# Designing a minibinder against a VapC family toxin

The target is a VapC family toxin from a type II toxin-antitoxin system of a Deltaproteobacteria bacterium. The binding site is largely helical. It offers hydrophobic side chains such as Val19, Leu20, Tyr33, Leu34, Ile37, Leu66, Pro69 and Phe70, alongside polar ones such as Arg30, Arg35 and Gln62.

Target sequence: MDRRVTSRWLFDTSVYVAVLRDEAFAREFRPRYLRDIPHTHFSSVVAQELLAGARTPRHERQAGALYEPFERARRFVTPSHRVWKETGTLLAALARKQPRLRSKLARGFLNDVLIALSARGIGAAVVTRNGEDFRLIQQFRTFGLDVI

Starting binder, 68 residues: NEEFILLIYIYYAFHELKDTDIDFDNEEEYVRFMESVFDRVVKLDNWEDITPEEFEKIFKEIYKELQQ

Nothing here has been tested at the bench: the structures and all effects on binding are computed. The binder initially meets the target through its N-terminus and first two helices. Each design is built from the best design so far and compared with it, and substitutions are carried forward only when they improve the prediction.

## Design 1

With p.Asn1Ser and p.Tyr12Ala, predicted binding is essentially unchanged. Binder Ser1 keeps the backbone hydrogen bond to target Leu20, adds one to Val19, and touches Glu23 instead of Ala26. In the first helix, Ala12 still reaches target Pro69 but loses the tyrosine's contact with Ala73. Gains and losses may offset each other.

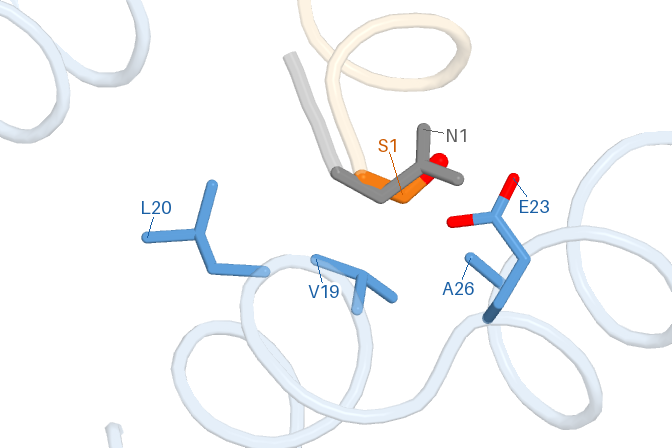
The p.Asn1Ser substitution, old side chain in gray and new in orange, with target Val19, Leu20, Glu23 and Ala26 in blue. Only one of the repeated predictions is pictured each time, with dashes for its possible hydrogen bonds; a bond that most other predictions lack is treated as absent in the text.

## Design 2

The pair p.Asn46Gly and p.Trp47Leu is predicted to weaken binding greatly. Both lie in a binder loop with no lasting hold on the target, before or after. Binder Ile8 loses target Phe70, but that also happens in design 1, so the contacts do not explain the drop. A more flexible, glycine-containing loop might support the helices less well.

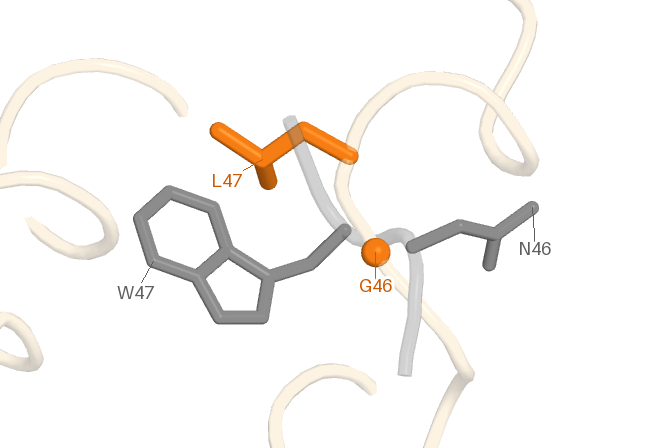
The p.Asn46Gly and p.Trp47Leu substitutions, with no target residue near enough to draw.

## Design 3

Combining p.Asn1Ser with p.Leu7Ala is expected to enhance affinity, and both are carried forward. Binder Ser1 retains the backbone hydrogen bond to target Leu20. In the first helix, Leu7 lay against target Arg30, Tyr33 and Leu34, whereas Ala7 meets only Tyr33. Nearby, binder Phe4 exchanges target Phe29 for Phe11 and Tyr16 and gains a backbone hydrogen bond to Tyr33.

The smaller residue at position 7 may let the helix settle with its phenylalanine deeper in the site, although neither substitution is tested alone.

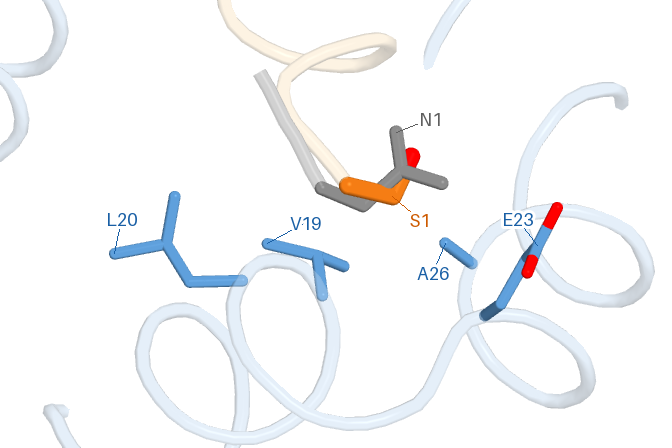
The p.Asn1Ser substitution beside target Val19, Leu20, Glu23 and Ala26.

## Design 4

Predicted binding is much weaker with p.Phe38Trp. In the binder's second helix, tryptophan rests against target Arg30 just as phenylalanine did. Elsewhere, binder Glu2 loses its hydrogen bond to target Gln62, and binder Ile8 leaves target Ile37. The larger ring system may be too bulky here, disturbing the fit of the first helix.

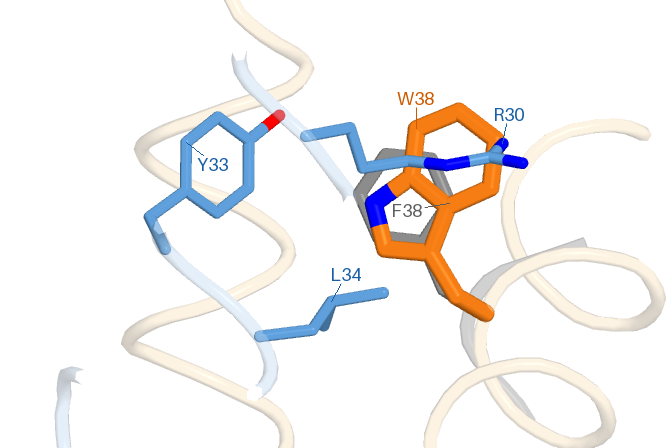
The p.Phe38Trp substitution with target Arg30, Tyr33 and Leu34.

## Design 5

The design carrying p.Ile5Leu and p.Glu65Lys comes out behind in the prediction. Binder Leu5 keeps target Ala65 and Leu66 but trades Gln62 for Leu20, while binder Phe4 and Ile8 both lose target Ile37. Position 65, in the binder's third helix, stays off the interface. Leucine's different branching may shift the first helix, though the charge reversal could also contribute.

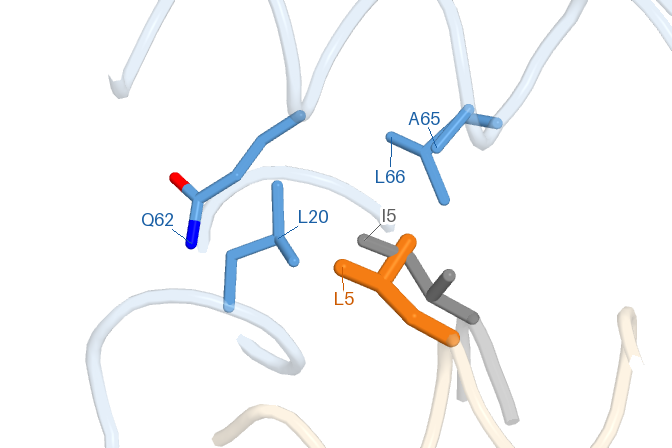
The p.Ile5Leu substitution among target Leu20, Gln62, Ala65 and Leu66.

## Design 6

Introducing p.Glu3Tyr makes little difference to predicted binding. Glu3, early in the binder's first helix, only grazes target Arg30 and Tyr33. The tyrosine hydrogen-bonds to target Glu23 and lies against Ala26 and Arg27, but binder Phe4 loses its backbone hydrogen bond to target Tyr33. Extra contacts at the rim need not bring a net gain.

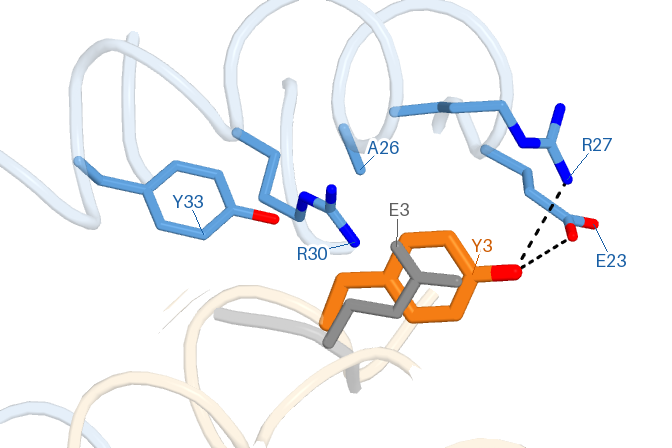
The p.Glu3Tyr substitution near target Glu23, Ala26, Arg27, Arg30 and Tyr33.

## Design 7

The substitution p.Phe38Leu is predicted to strengthen binding and joins Ser1 and Ala7 in the best design so far. Leucine preserves the contact with target Arg30. Binder Val31 now reaches target Leu34, binder Glu35 leans against target Arg30, and binder Ile5 gains target Leu20. Set beside the tryptophan result, this suggests that a compact hydrophobic side chain covers the arginine's aliphatic stem while letting both helices sit closer.

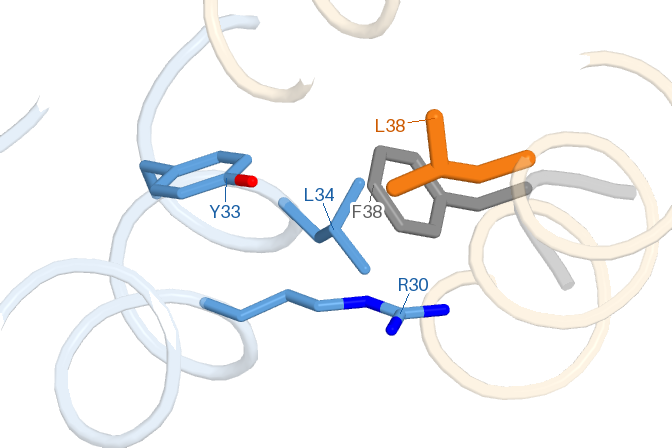
The p.Phe38Leu substitution with target Arg30, Tyr33 and Leu34.

## Design 8

Together, p.Glu2Met and p.Ile8Val leave predicted affinity about where it was. Near the binder's N-terminus, Met2 replaces a hydrogen bond to target Gln62 with simple packing. In the first helix, the shorter Val8 loses target Leu66 but keeps Ile37, Pro69 and Phe70. Binder Tyr9 picks up target Pro69, which may compensate.

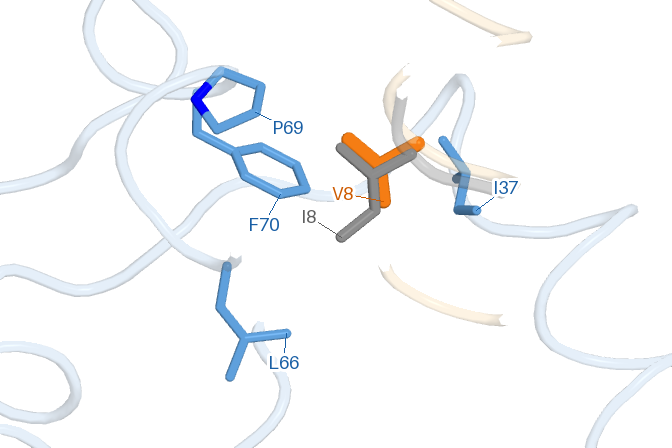
The p.Ile8Val substitution facing target Ile37, Leu66, Pro69 and Phe70.

## Design 9

Pairing p.Glu2Met with p.Trp47Leu is expected to reduce affinity. Methionine again touches target Gln62 without the hydrogen bond, binder Ile8 loses target Leu66, and loop residue Leu47 remains clear of the target. The interface changes closely resemble those of design 8, so they do not account for the poorer outcome.

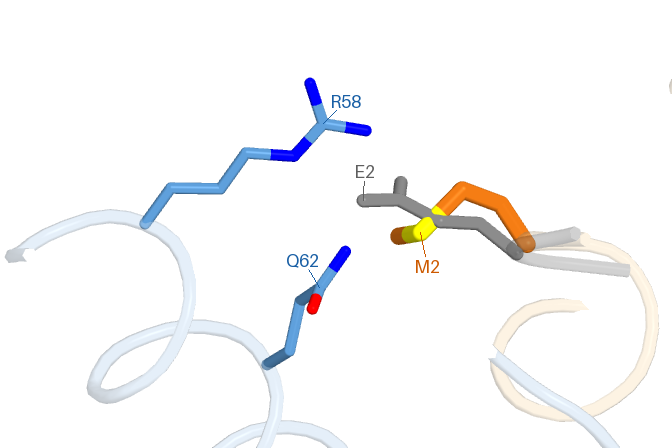
The p.Glu2Met substitution beside target Arg58 and Gln62.

## Design 10

With p.Trp47Leu and p.Gln67Met, the prediction hardly moves. Neither the binder's loop position nor the end of its third helix engages the target consistently. A salt bridge appears between binder Glu27 and target Arg3, without evident benefit. Evidently a design can lose Trp47 and keep its predicted affinity.

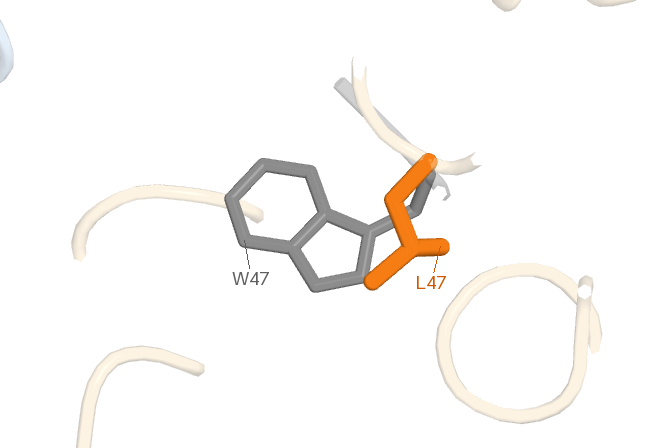
The p.Trp47Leu substitution, with no target residue close enough to show.

## Design 11

Predicted binding falls sharply with p.Glu2Gln and p.Tyr11Leu. Binder Gln2 lets go of target Gln62. In the first helix, Leu11 keeps the tyrosine's partners, target Ile37 and Pro38, and adds Leu34. However, binder Phe4, Ile5 and Ile8 lose target Phe11, Leu66 and Ile37, respectively. The hydrophobic face appears to loosen, perhaps for want of an aromatic ring at position 11, but either substitution could be responsible.

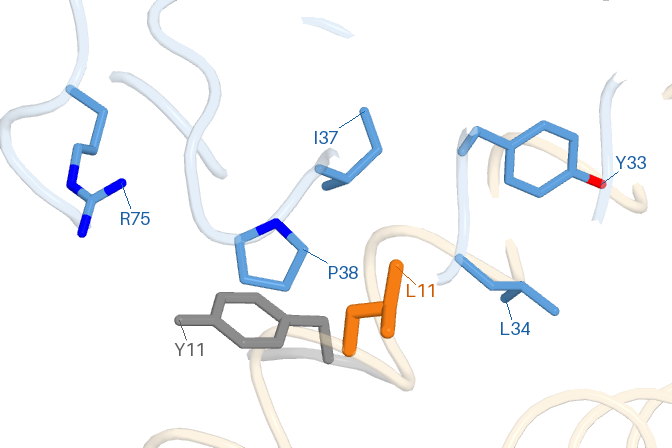
The p.Tyr11Leu substitution with target Tyr33, Leu34, Ile37, Pro38 and Arg75.

## Design 12

On its own, p.Trp47Leu is neutral in the prediction. Neither side chain settles against the target, and the interface is unaltered. This casts suspicion on Gly46 in design 2 and Met2 in design 9, or on their combinations with Leu47. Design 2 has a different parent, however, and Met2 is tolerated in design 8.

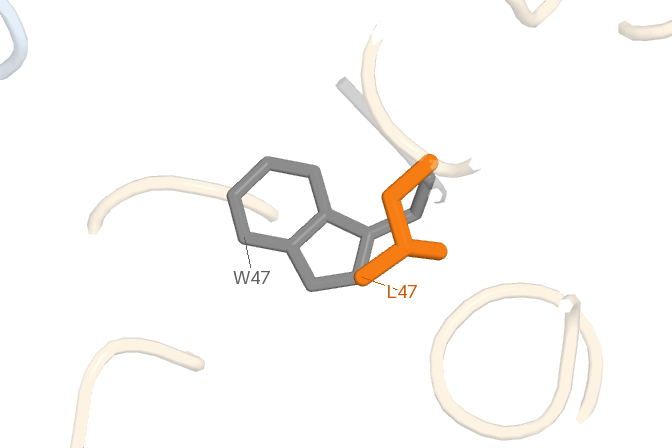
The p.Trp47Leu substitution, too far from the target for any of its residues to appear.

## Design 13

Predicted affinity holds steady with p.Ile62Val. This position in the binder's third helix lies away from the interface, and the only new contact is between binder Tyr9 and target Pro69. Removing a methyl group here seems easily accommodated.

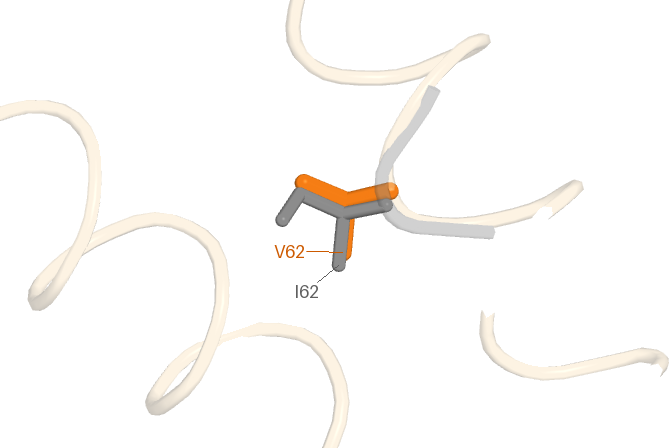
The p.Ile62Val substitution, with no target residue within drawing range.

## Design 14

The combination of p.Ile5Thr and p.Leu38Ser comes out far behind in the prediction. Binder Ile5 fitted among target Leu20, Gln62, Ala65 and Leu66, whereas threonine merely brushes the leucines and alanine. Binder Ser38 scarcely reaches target Arg30. Binder Glu2 also loses its hydrogen bond to target Gln62, and binder Glu3 moves its salt bridge from target Arg30 to Arg27. Small polar side chains probably leave both patches poorly covered, though their separate costs are unknown.

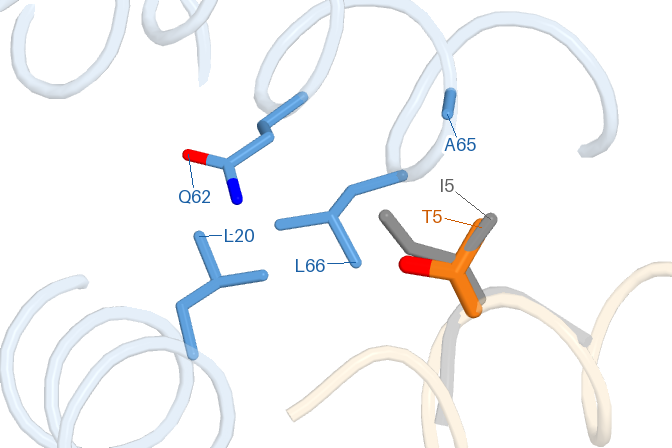
The p.Ile5Thr substitution among target Leu20, Gln62, Ala65 and Leu66.

## Design 15

Making p.Ala13Lys together with p.Trp47Leu has no clear effect on predicted binding. Position 13 is in the binder's first helix but, like position 47, forms no persistent contact with the target. Binder Glu35 loses both its packing and its salt bridge with target Arg30, suggesting that this pairing is dispensable.

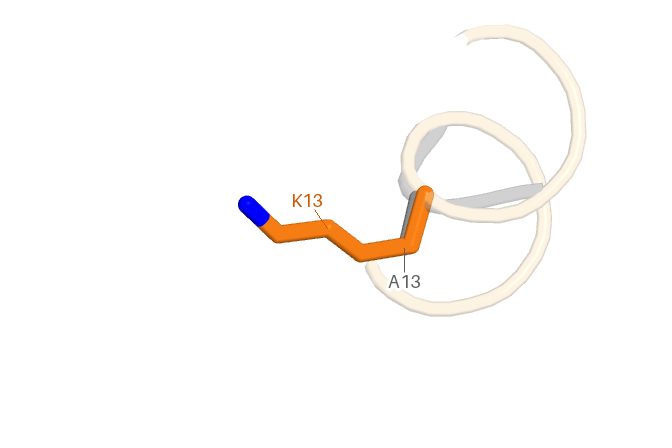
The p.Ala13Lys substitution, with no target residue nearby to display.

## Design 16

The design with p.Tyr30Phe and p.Asp39Gly, both in the second helix, is predicted to bind about as well as the best design so far. Binder Phe30 keeps the contact with target Pro38, which apparently needs no hydroxyl group. Gly39 gives up the aspartate's salt bridge to target Arg30. Such exposed charge pairs often contribute little because water competes for both partners.

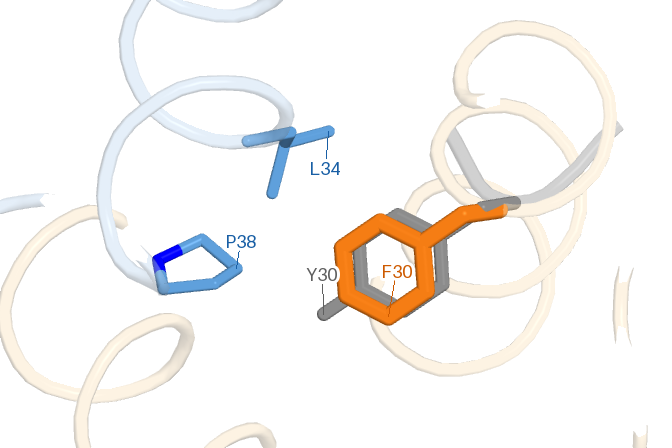
The p.Tyr30Phe substitution near target Leu34 and Pro38.

## Design 17

With p.Tyr11Trp and p.Leu38Met, predicted binding stays level. Binder Trp11 retains target Ile37 and Pro38 and extends to Pro69, Phe70 and Ala73, while binder Met38 shifts from target Arg30 to Leu34. Binder Glu2 loses its hydrogen bond to target Gln62, and binder Ile5 loses target Leu66. There seems to be room for a larger ring at position 11, but any gain may be cancelled elsewhere.

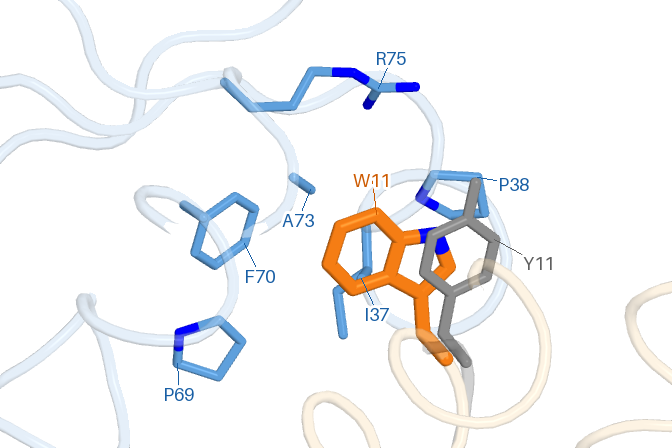
The p.Tyr11Trp substitution with target Ile37, Pro38, Pro69, Phe70, Ala73 and Arg75.

## Design 18

Taken alone, p.Ile8Val leaves the prediction much the same. As in design 8, the binder's valine stays against target Ile37, Pro69 and Phe70 and falls short of Leu66. No other contact appears in compensation, so reaching Leu66 from this position seems unnecessary.

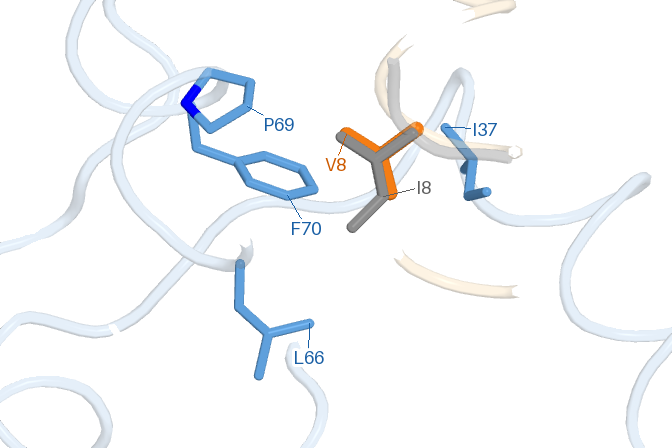
The p.Ile8Val substitution beside target Ile37, Leu66, Pro69 and Phe70.

## Design 19

The substitutions p.Phe4Ser and p.Tyr30Leu are expected to reduce affinity severely. Binder Phe4 occupied a pocket lined by target Phe11, Tyr16, Val19, Tyr33 and Ile37, of which serine reaches only Val19 and Tyr33. Binder Leu30 also loses the contact with target Pro38. Emptying the aromatic pocket is the likelier cause, although the two changes are not separated.

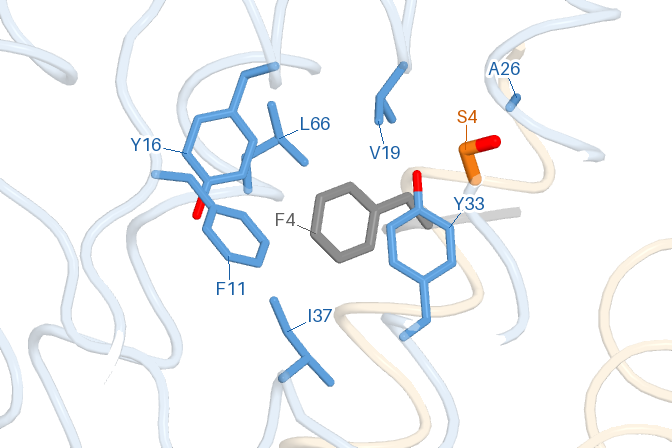
The p.Phe4Ser substitution amid target Phe11, Tyr16, Val19, Tyr33 and Ile37.

## The final design

The best overall is design 7, carrying p.Asn1Ser, p.Leu7Ala and p.Phe38Leu. Its predicted binding is much stronger than that of the starting binder, and its interface is modelled with confidence.

Final sequence: SEEFILAIYIYYAFHELKDTDIDFDNEEEYVRFMESVLDRVVKLDNWEDITPEEFEKIFKEIYKELQQ

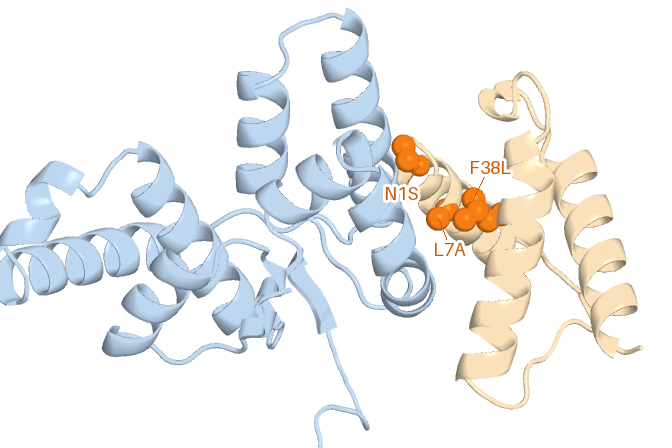
The final complex, with the target pale blue, the binder pale orange and the side chains that differ from the start as orange spheres.

## What this target wants from a binder

The predictions favor a closely seated hydrophobic face on the binder's first helix. Phe4 fills the pocket around target Phe11, Tyr16 and Tyr33, and Ile5 covers target Leu20, Ala65 and Leu66. Binder position 8 takes isoleucine or valine against target Ile37, Pro69 and Phe70, while position 11 appears to suit an aromatic ring beside target Pro38. A small alanine at binder position 7 is favored, at least together with Ser1, whose backbone hydrogen-bonds to target Leu20.

On the second helix, the clearest preference is for a medium-sized aliphatic residue at position 38: leucine against target Arg30 is predicted to beat phenylalanine, and tryptophan fares far worse. Binder position 30 accepts tyrosine or phenylalanine against target Pro38. Individual salt bridges to target Arg30 seem optional, and added rim contacts bring no clear predicted gain.

The predictions argue against excess bulk at binder position 38 and, on the evidence of paired substitutions, against small polar residues at 4, 5 or 38. Leucine at 5, 11 or 30, replacement of Glu2, and glycine at 46 also call for caution, since each occurs in a design with weaker predicted binding, though never as the only change.